The target was an AsnC family transcriptional regulator from Thermoanaerobacter, or possibly one domain of it. The site comprised a helical face, a neighbouring strand and the loop beyond it.

Target sequence: MKLDELDFEIMRILQTDGRKSFREIAHILGKPESTIRLRYNQLVANNILRVVAIPDPKQVGFEVMAILCLKVDVVYLQEVAETLAKVEEVRFIAYTSGRYDLIVEIYMKSNDDLIKFMTGFLPQIKGIKECDLSIELKLFKDTYNWMNKA

Starting sequence of the 86-residue minibinder: GRDRDRDRSRSRSRGRRGSRVFDADAVLDIAEELSRSSPEEIAARAAEDFRANGGYVFGVPFVTPEQAASWYQSAVNVYREQAAAQ

This is the structural model for those sequences.
């Protein structure tokens, strides 16, 4: 799918307010509502745009957020990533260049749950050679409006 | 014994240098050792290890000895829960 300026304008508006109606977007952009709806549906169908709620984890009972940096034997990399991807508490997994092979972010309800994961579940995964655990102590920025500069 | 001394020495030595690797075996060992300890004894041991390792406990950097103590208590709680389930 090739994107044009209208597609980017729709996405920029929705990055600020994901509940903005097609009628209102159409008014802002000077386009027919049916055109906005069609473009939105195409963006979603092609997995270019996803509109979801993002509750604050701490306020909804996820008291511990942590980052795992993993060194993984290359022959197990795909299997490790797939195994971790099935874990609901794992929010993010990236294969990265540099010192570590995988960067993983997890949301846990408690330190007890984090320790159960770190000592019970994680060691059972073959191919993880090293884990560097960082507990997120304070979140300075967590936004998704990076397209607003155009 | 020797294995206990080696494990304790290894944990303290690793806590003082460079990038710190999480050590699941050390967590399990300390949780077992402290499994019958009072909260006060657990906190005292955590504070001792925190200071001895420059703020690292099990390869995890903590800012305060109280954070380390909370983490030690959680490790002991998990051990006790797993032992009770057997």
């Amino acid at each position: 799918m090739k994107l044009d300026e209208l597609d980017f304008e729709i996405m920029r508006i929705l990055q600020t307010d994901g509940r903005k109606s097609f009628r209102e977007i159409a008014h802002i952009l000077g386009k027919p509502e049916s055109t906005i709806r069609l473009r939105y549906n195409q963006l979603v169908a092609n997995n270019i745009l996803r509109v979801v709620a993002i509750p604050d984890p701490k306020q909804v009972g996820f008291e511990v957020m942590a980052i795992l940096c993993l060194k993984v034997d290359v022959v197990y990399l795909q299997e490790v990533a797939e195994t971790l991807a099935k874990v609901e508490e794992v929010r993010f997994i990236a294969y990265t260049s540099g010192r570590y092979d995988l960067i993983v972010e997890i949301y846990m309800k408690s330190n007890d749950d984090l320790i159960k994961f770190m000592t019970g579940f994680l060691p059972q995964i073959k191919g993880i050679k090293e884990c560097d655990l960082s507990i997120e102590l304070k979140l300075f920025k967590d936004t998704y409006n990076w397209m607003n500069k155009a | 014994g020797r294995d206990r001394d080696r494990d304790r020495s290894r944990s303290r030595s690793r806590g003082r240098r460079g990038s710190r690797v999480f050590d699941a075996d050390a967590v399990l060992d300390i949780a077992e050792e402290l499994s019958r300890s009072s909260p006060e004894e657990i906190a005292a041991r955590a504070a001792e290890d925190f200071r001895a390792n420059g703020g690292y406990v099990f390869g995890v950097p903590f800012v305060t000895p109280e954070q380390a103590a909370s983490w030690y208590q959680s490790a002991v709680n998990v051990y006790r829960e797993q032992a009770a389930a057997q």

The target's helical face ran from Asn111 to Pro123 and its strand from Glu130 to Ile135, with Leu137 in the loop. The binder met the strand and Leu137 with loop residues, while its second helix lay against target Thr119 and its fourth helix against Asn111, Asp112, Ile115 and Lys116. All structures and binding effects described here were computed, not measured in a laboratory. Each mutant was built on the running best, initially the starting design, and compared with it.

The first mutant, S74Y, was predicted to bind far more weakly. Ser74, in the binder's fourth helix, had fitted against target Asn111 and Asp112, hydrogen bonding to the latter. With tyrosine, no reliable complex emerged. The ring probably needed too much room and carried its hydroxyl beyond the old partner.

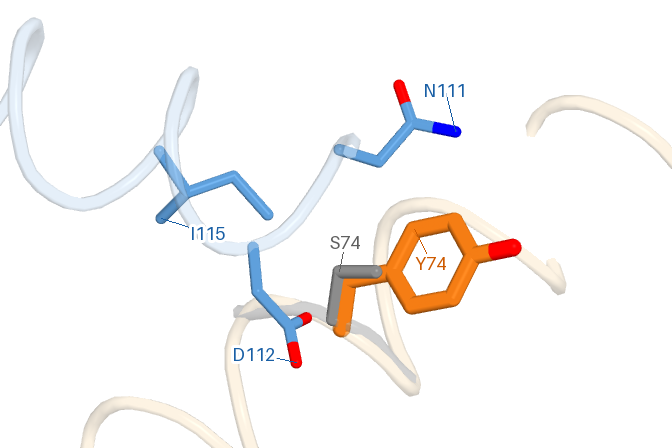
S74Y beside target Asn111, Asp112 and Ile115, with the old side chain gray, the new one orange and target residues blue. Throughout, dashed lines are the polar contacts of just the one model drawn; some don't hold up in repeat predictions, and the text doesn't count them.

A24W/V27L/Q82K also gave far weaker predicted binding. In the binder's second helix, Ala24 and Val27 had both rested on target Thr119, whereas Gln82 in the fourth had no steady partner. The mutant could not be placed with confidence. Crowding around Thr119 was plausible, although no single edit could be blamed.

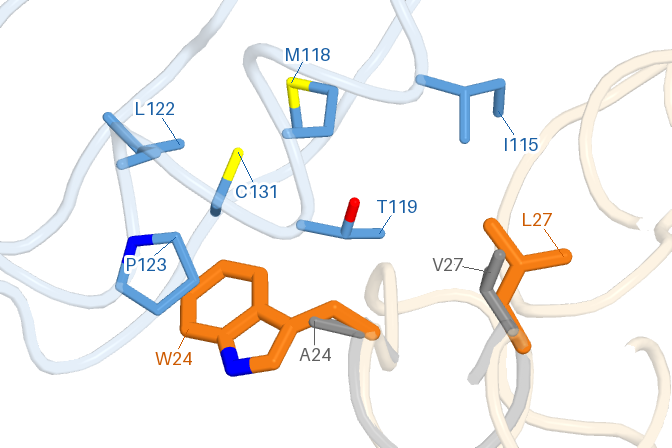
A24W and V27L near target Ile115, Met118, Thr119, Leu122, Pro123 and Cys131.

For S19A/L28R/E81V, predicted binding again fell sharply. Binder Ser19 was a loop residue without a regular contact, but Leu28 had packed against target Thr119 and Glu81 had formed a salt bridge with target Lys116. The binding arrangement became uncertain. Adding charge at a nonpolar contact and removing it from an ion pair could each have contributed.

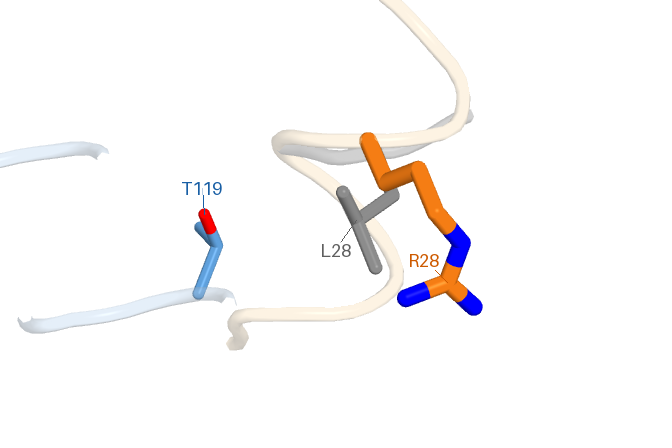
L28R beside target Thr119.

A24F alone was predicted to bind much more weakly. Where the binder's alanine had touched target Thr119, phenylalanine reached Met118, Leu122 and Pro123 instead. These new hydrophobic contacts brought no net benefit. Together with the earlier tryptophan mutant, this suggested that position 24 needed a small side chain to let the helix sit close.

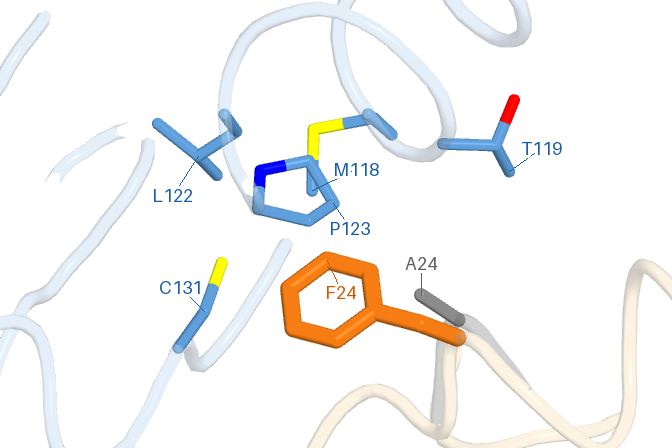
A24F among target Met118, Thr119, Leu122, Pro123 and Cys131.

F62Y left predicted binding essentially unchanged, and was not kept. The binder's loop phenylalanine had only grazed target Ile135, and tyrosine made no lasting contact, as might be expected at the rim of an interface. Binder Trp71 gained contacts with target Leu114 and Leu133 without evident advantage.

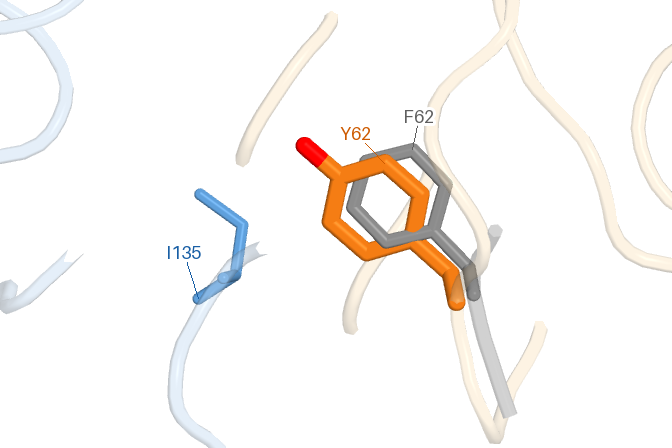
F62Y near target Ile135.

The mutant F22M/A75M/V78F was predicted to bind far more weakly. Binder Phe22, in a loop, had packed against target Met118, Cys131 and Leu133 and formed a backbone hydrogen bond with Cys131. In the fourth helix, Ala75 had brushed target Ile115, and Val78 had lain against Asp112, Ile115 and Lys116. No dependable pose remained, and the effects of losing the ring and enlarging the helix residues could not be separated.

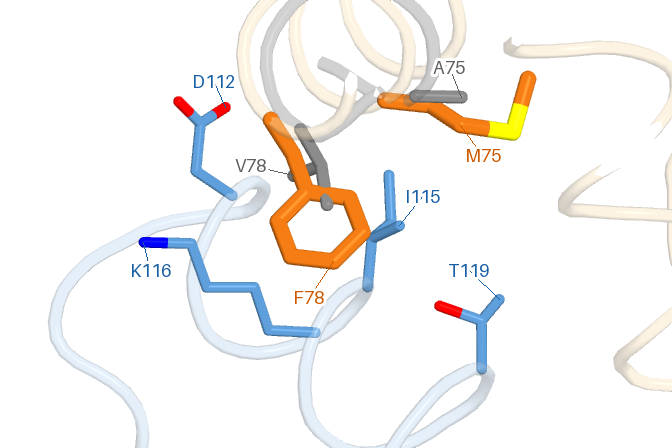
V78F and A75M, laid onto the earlier design's pose, near target Asp112, Ile115, Lys116 and Thr119.

Weaker binding was predicted for F22W/S70E/E81R. Binder Trp22 preserved the phenylalanine's contacts, touched target Thr119 and hydrogen bonded to the Met118 backbone. Glu70 lost the serine's faint contact with target Asn111, and Arg81 formed a salt bridge with Asp112 in place of the one to Lys116. The new bonds apparently failed to offset a cost somewhere among these edits.

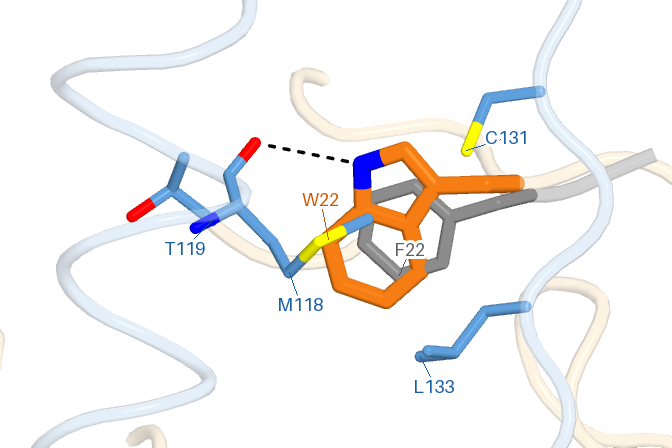
F22W against target Met118, Thr119, Cys131 and Leu133.

Q67M was predicted to bind more tightly and became the running best. Gln67, in the binder's fourth helix, had scarcely reached target Leu137, whereas methionine packed against both Ile135 and Leu137. A flexible, nonpolar side chain probably covered these hydrophobic residues better than a polar amide could.

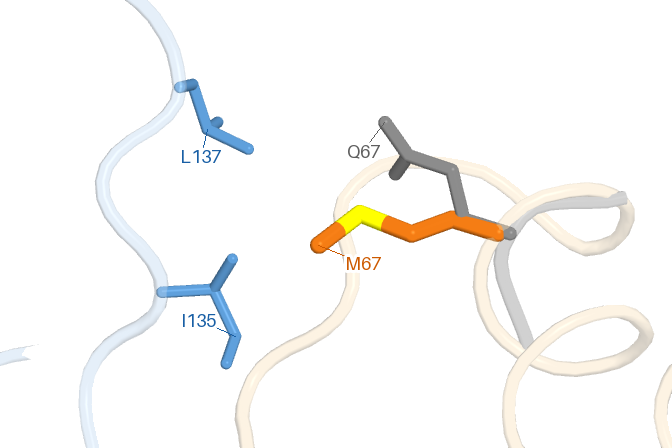
Q67M beside target Ile135 and Leu137.

Adding S9D/Y56I/N77H tightened predicted binding further, and all three edits were carried forward. Binder positions 9, in the first helix, and 56, in a loop, had no steady target contact before or after. In the fourth helix, His77 hydrogen bonded to target Asp112, which asparagine had only skimmed, and Trp71 gained packing against target Leu114 and Leu133. The histidine offered the most direct explanation, but was never tested alone.

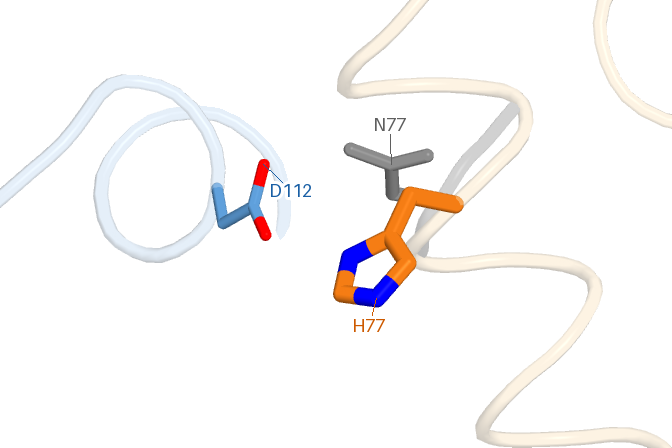
N77H beside target Asp112.

F22M, now by itself, was predicted to bind far more weakly. In the running best, binder Phe22 lay against target Met118 and Cys131 and retained its backbone hydrogen bond. Methionine yielded no trustworthy complex, so hydrophobicity alone seemed insufficient. A rigid, flat ring may have been needed to seat this loop against the strand.

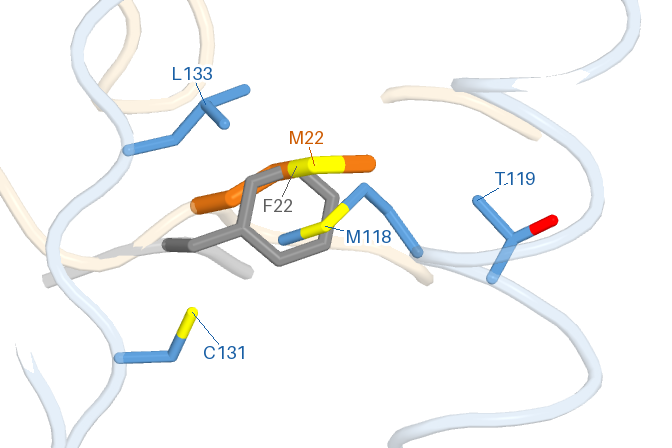
F22M near target Met118, Thr119, Cys131 and Leu133.

With F22Y, predicted binding was weaker. The binder's tyrosine kept the backbone bond and packed against target Met118, Cys131 and Leu133, so lost contacts did not explain the decline. The ring apparently preserved the pose, while its hydroxyl may have been poorly suited to the nonpolar surroundings.

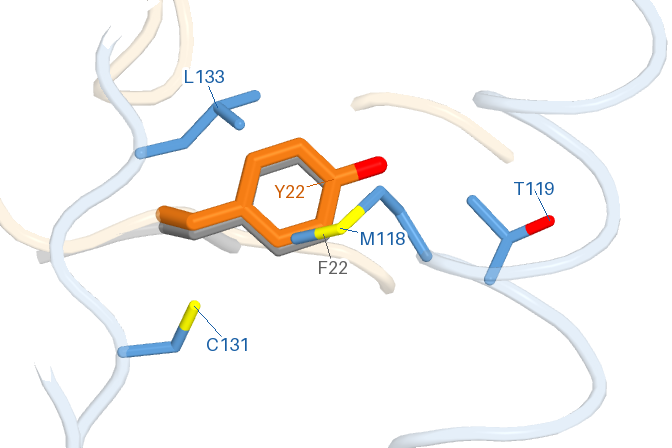
F22Y against target Met118, Thr119, Cys131 and Leu133.

The mutant P61R was predicted to bind more tightly, and it replaced the running best. The binder's loop proline had lightly touched target Leu133, and arginine had no steady partner. The contacts therefore did not account for the gain, although removing proline might have let the loop settle differently.

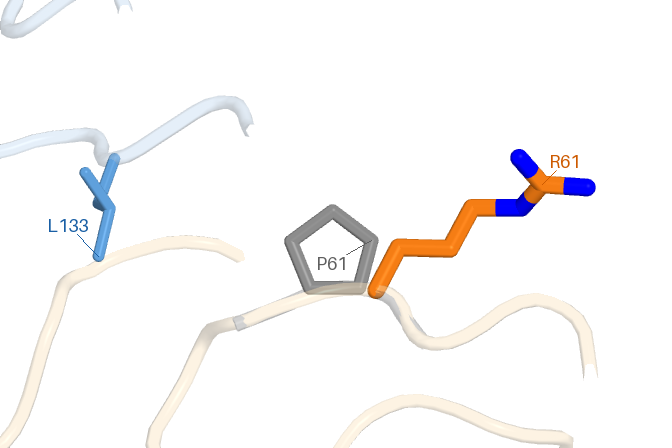
P61R near target Leu133.

L28K/M67R/S70T weakened predicted binding. Binder Lys28 stayed against target Thr119 and added a hydrogen bond to its backbone. However, Arg67 kept only Leu137 of the methionine's partners, and Thr70 lost a hydrogen bond that Ser70 by then made with target Asn111. Binder Trp71 also lost contact with Leu114 and Leu133. These losses along the fourth helix probably outweighed the new bond.

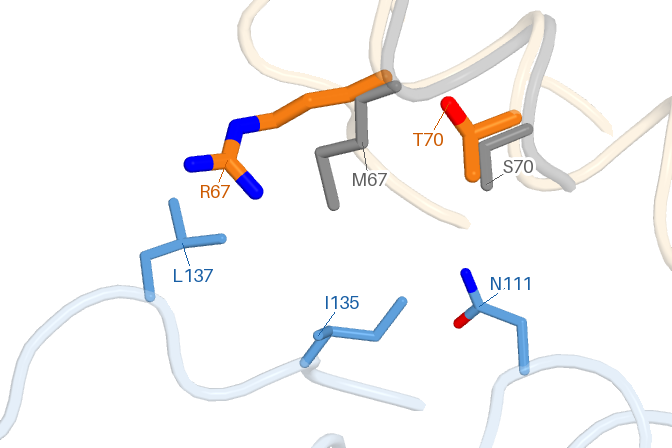
M67R and S70T near target Asn111, Ile135 and Leu137.

V63W, too, was predicted to bind more weakly. At this binder loop position, both valine and tryptophan packed against target Leu137. The larger residue found no additional partner, and the contacts left the penalty unexplained.

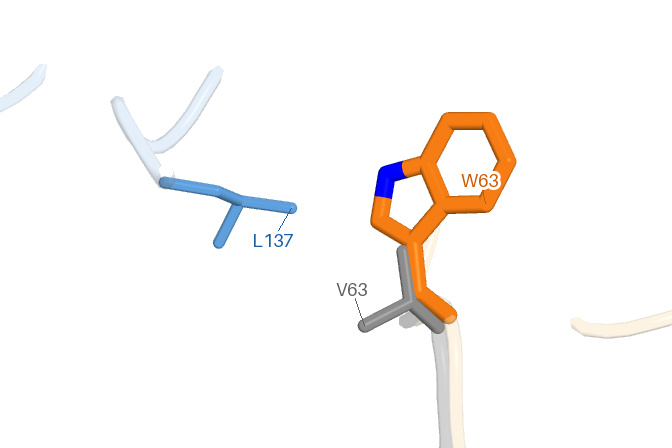
V63W beside target Leu137.

Much weaker binding was predicted for F22L/M67Y/S70D, which had no well-defined pose. The edits removed the binder's aromatic ring from target Met118, Cys131 and Leu133, replaced the methionine lying on Ile135 and Leu137, and put a charge where serine had bonded to Asn111. The result agreed with a need for a ring at position 22, without isolating it.

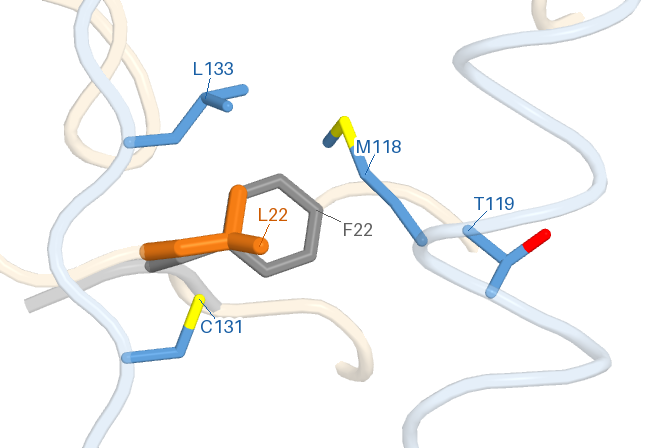
F22L near target Met118, Thr119, Cys131 and Leu133.

W71F was predicted to bind about as tightly as the running best, which was retained. In the binder's fourth helix, tryptophan had spanned target Leu114, Ile115 and Leu133, whereas phenylalanine touched only Ile115. As with F62Y, the outer contacts at position 71 seemed to matter little.

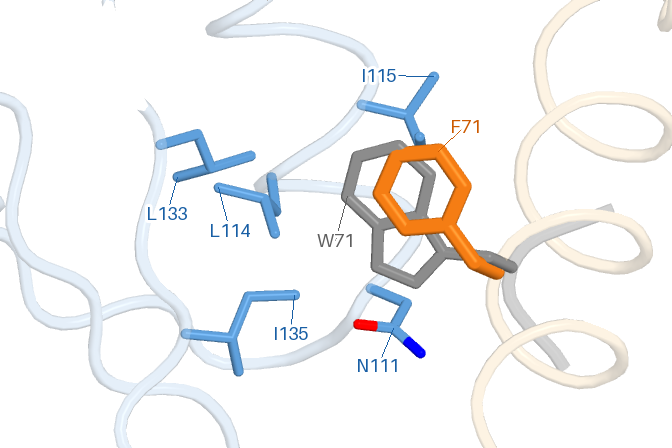
W71F among target Asn111, Leu114, Ile115, Leu133 and Ile135.

F22Y/S74A/A75V produced a large drop in predicted binding, and its placement on the target was unreliable. Besides altering the binder's ring beside target Cys131, it removed the Ser74 hydroxyl that bonded to Asp112 and added bulk near Ile115. Since F22Y alone had been less damaging on an earlier design, one or both helix edits probably added to the loss.

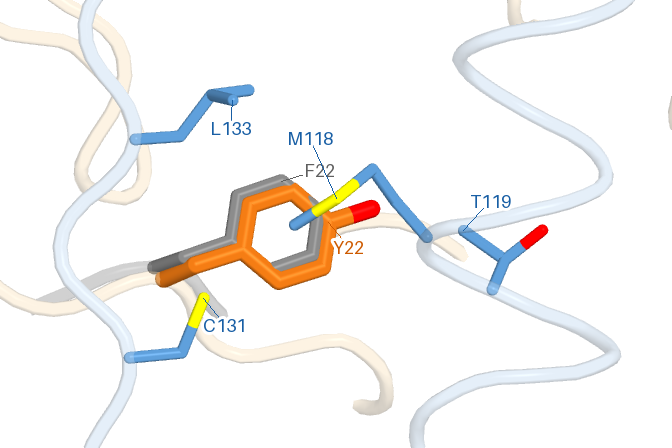
F22Y near target Met118, Thr119, Cys131 and Leu133.

V60E was predicted to bind far more weakly. Val60, in a binder loop, had packed against target Leu133, and with glutamate no convincing complex formed. Pressing a carboxylate against leucine would likely strip it of water without supplying a polar partner.

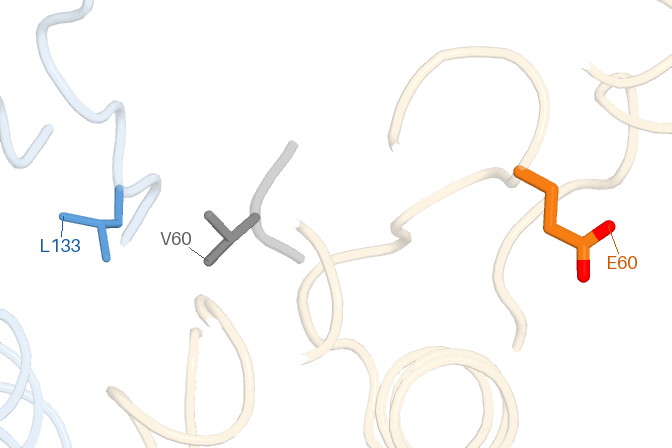
V60E, laid onto the earlier design's pose, beside target Leu133.

The best design overall thus carried S9D/Y56I/P61R/Q67M/N77H and was predicted to bind far more tightly than the start, with a confidently modelled interface. In it, the binder's unedited Arg20 also formed a salt bridge with target Asp132 and hydrogen bonds to Ser134 and the Leu133 backbone.

Final sequence: GRDRDRDRDRSRSRGRRGSRVFDADAVLDIAEELSRSSPEEIAARAAEDFRANGGIVFGVRFVTPEMAASWYQSAVHVYREQAAAQ

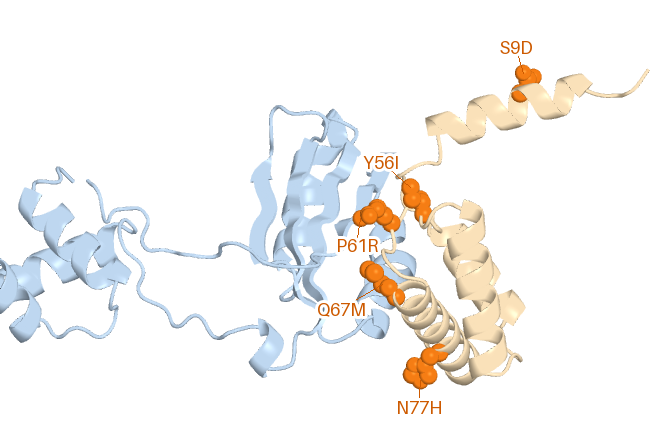
The final complex, with the target pale blue, the binder pale orange and side chains that differ from the start as orange spheres.

The predictions favored a binder that covered the target's nonpolar strand residues and offered polar partners to its helix. Phenylalanine was preferred at binder position 22, against target Met118, Cys131 and Leu133. Valine at 60 suited Leu133, while valine at 63 and methionine at 67 covered Leu137, the methionine also reaching Ile135. Position 71 accepted either tryptophan or phenylalanine against Ile115, and alanine at 24 suited the close approach to Thr119, alongside Val27 and Leu28.

On the polar side, the favored design placed Ser70 by target Asn111, Ser74 and His77 by Asp112, and Glu81 by Lys116, though only Ser74 was edited alone. Arginine was preferred to proline at 61 for reasons that remained unclear. The predictions argued against large rings at 24, 63 and 74, a negative charge at 60, and any of the tested replacements for Phe22.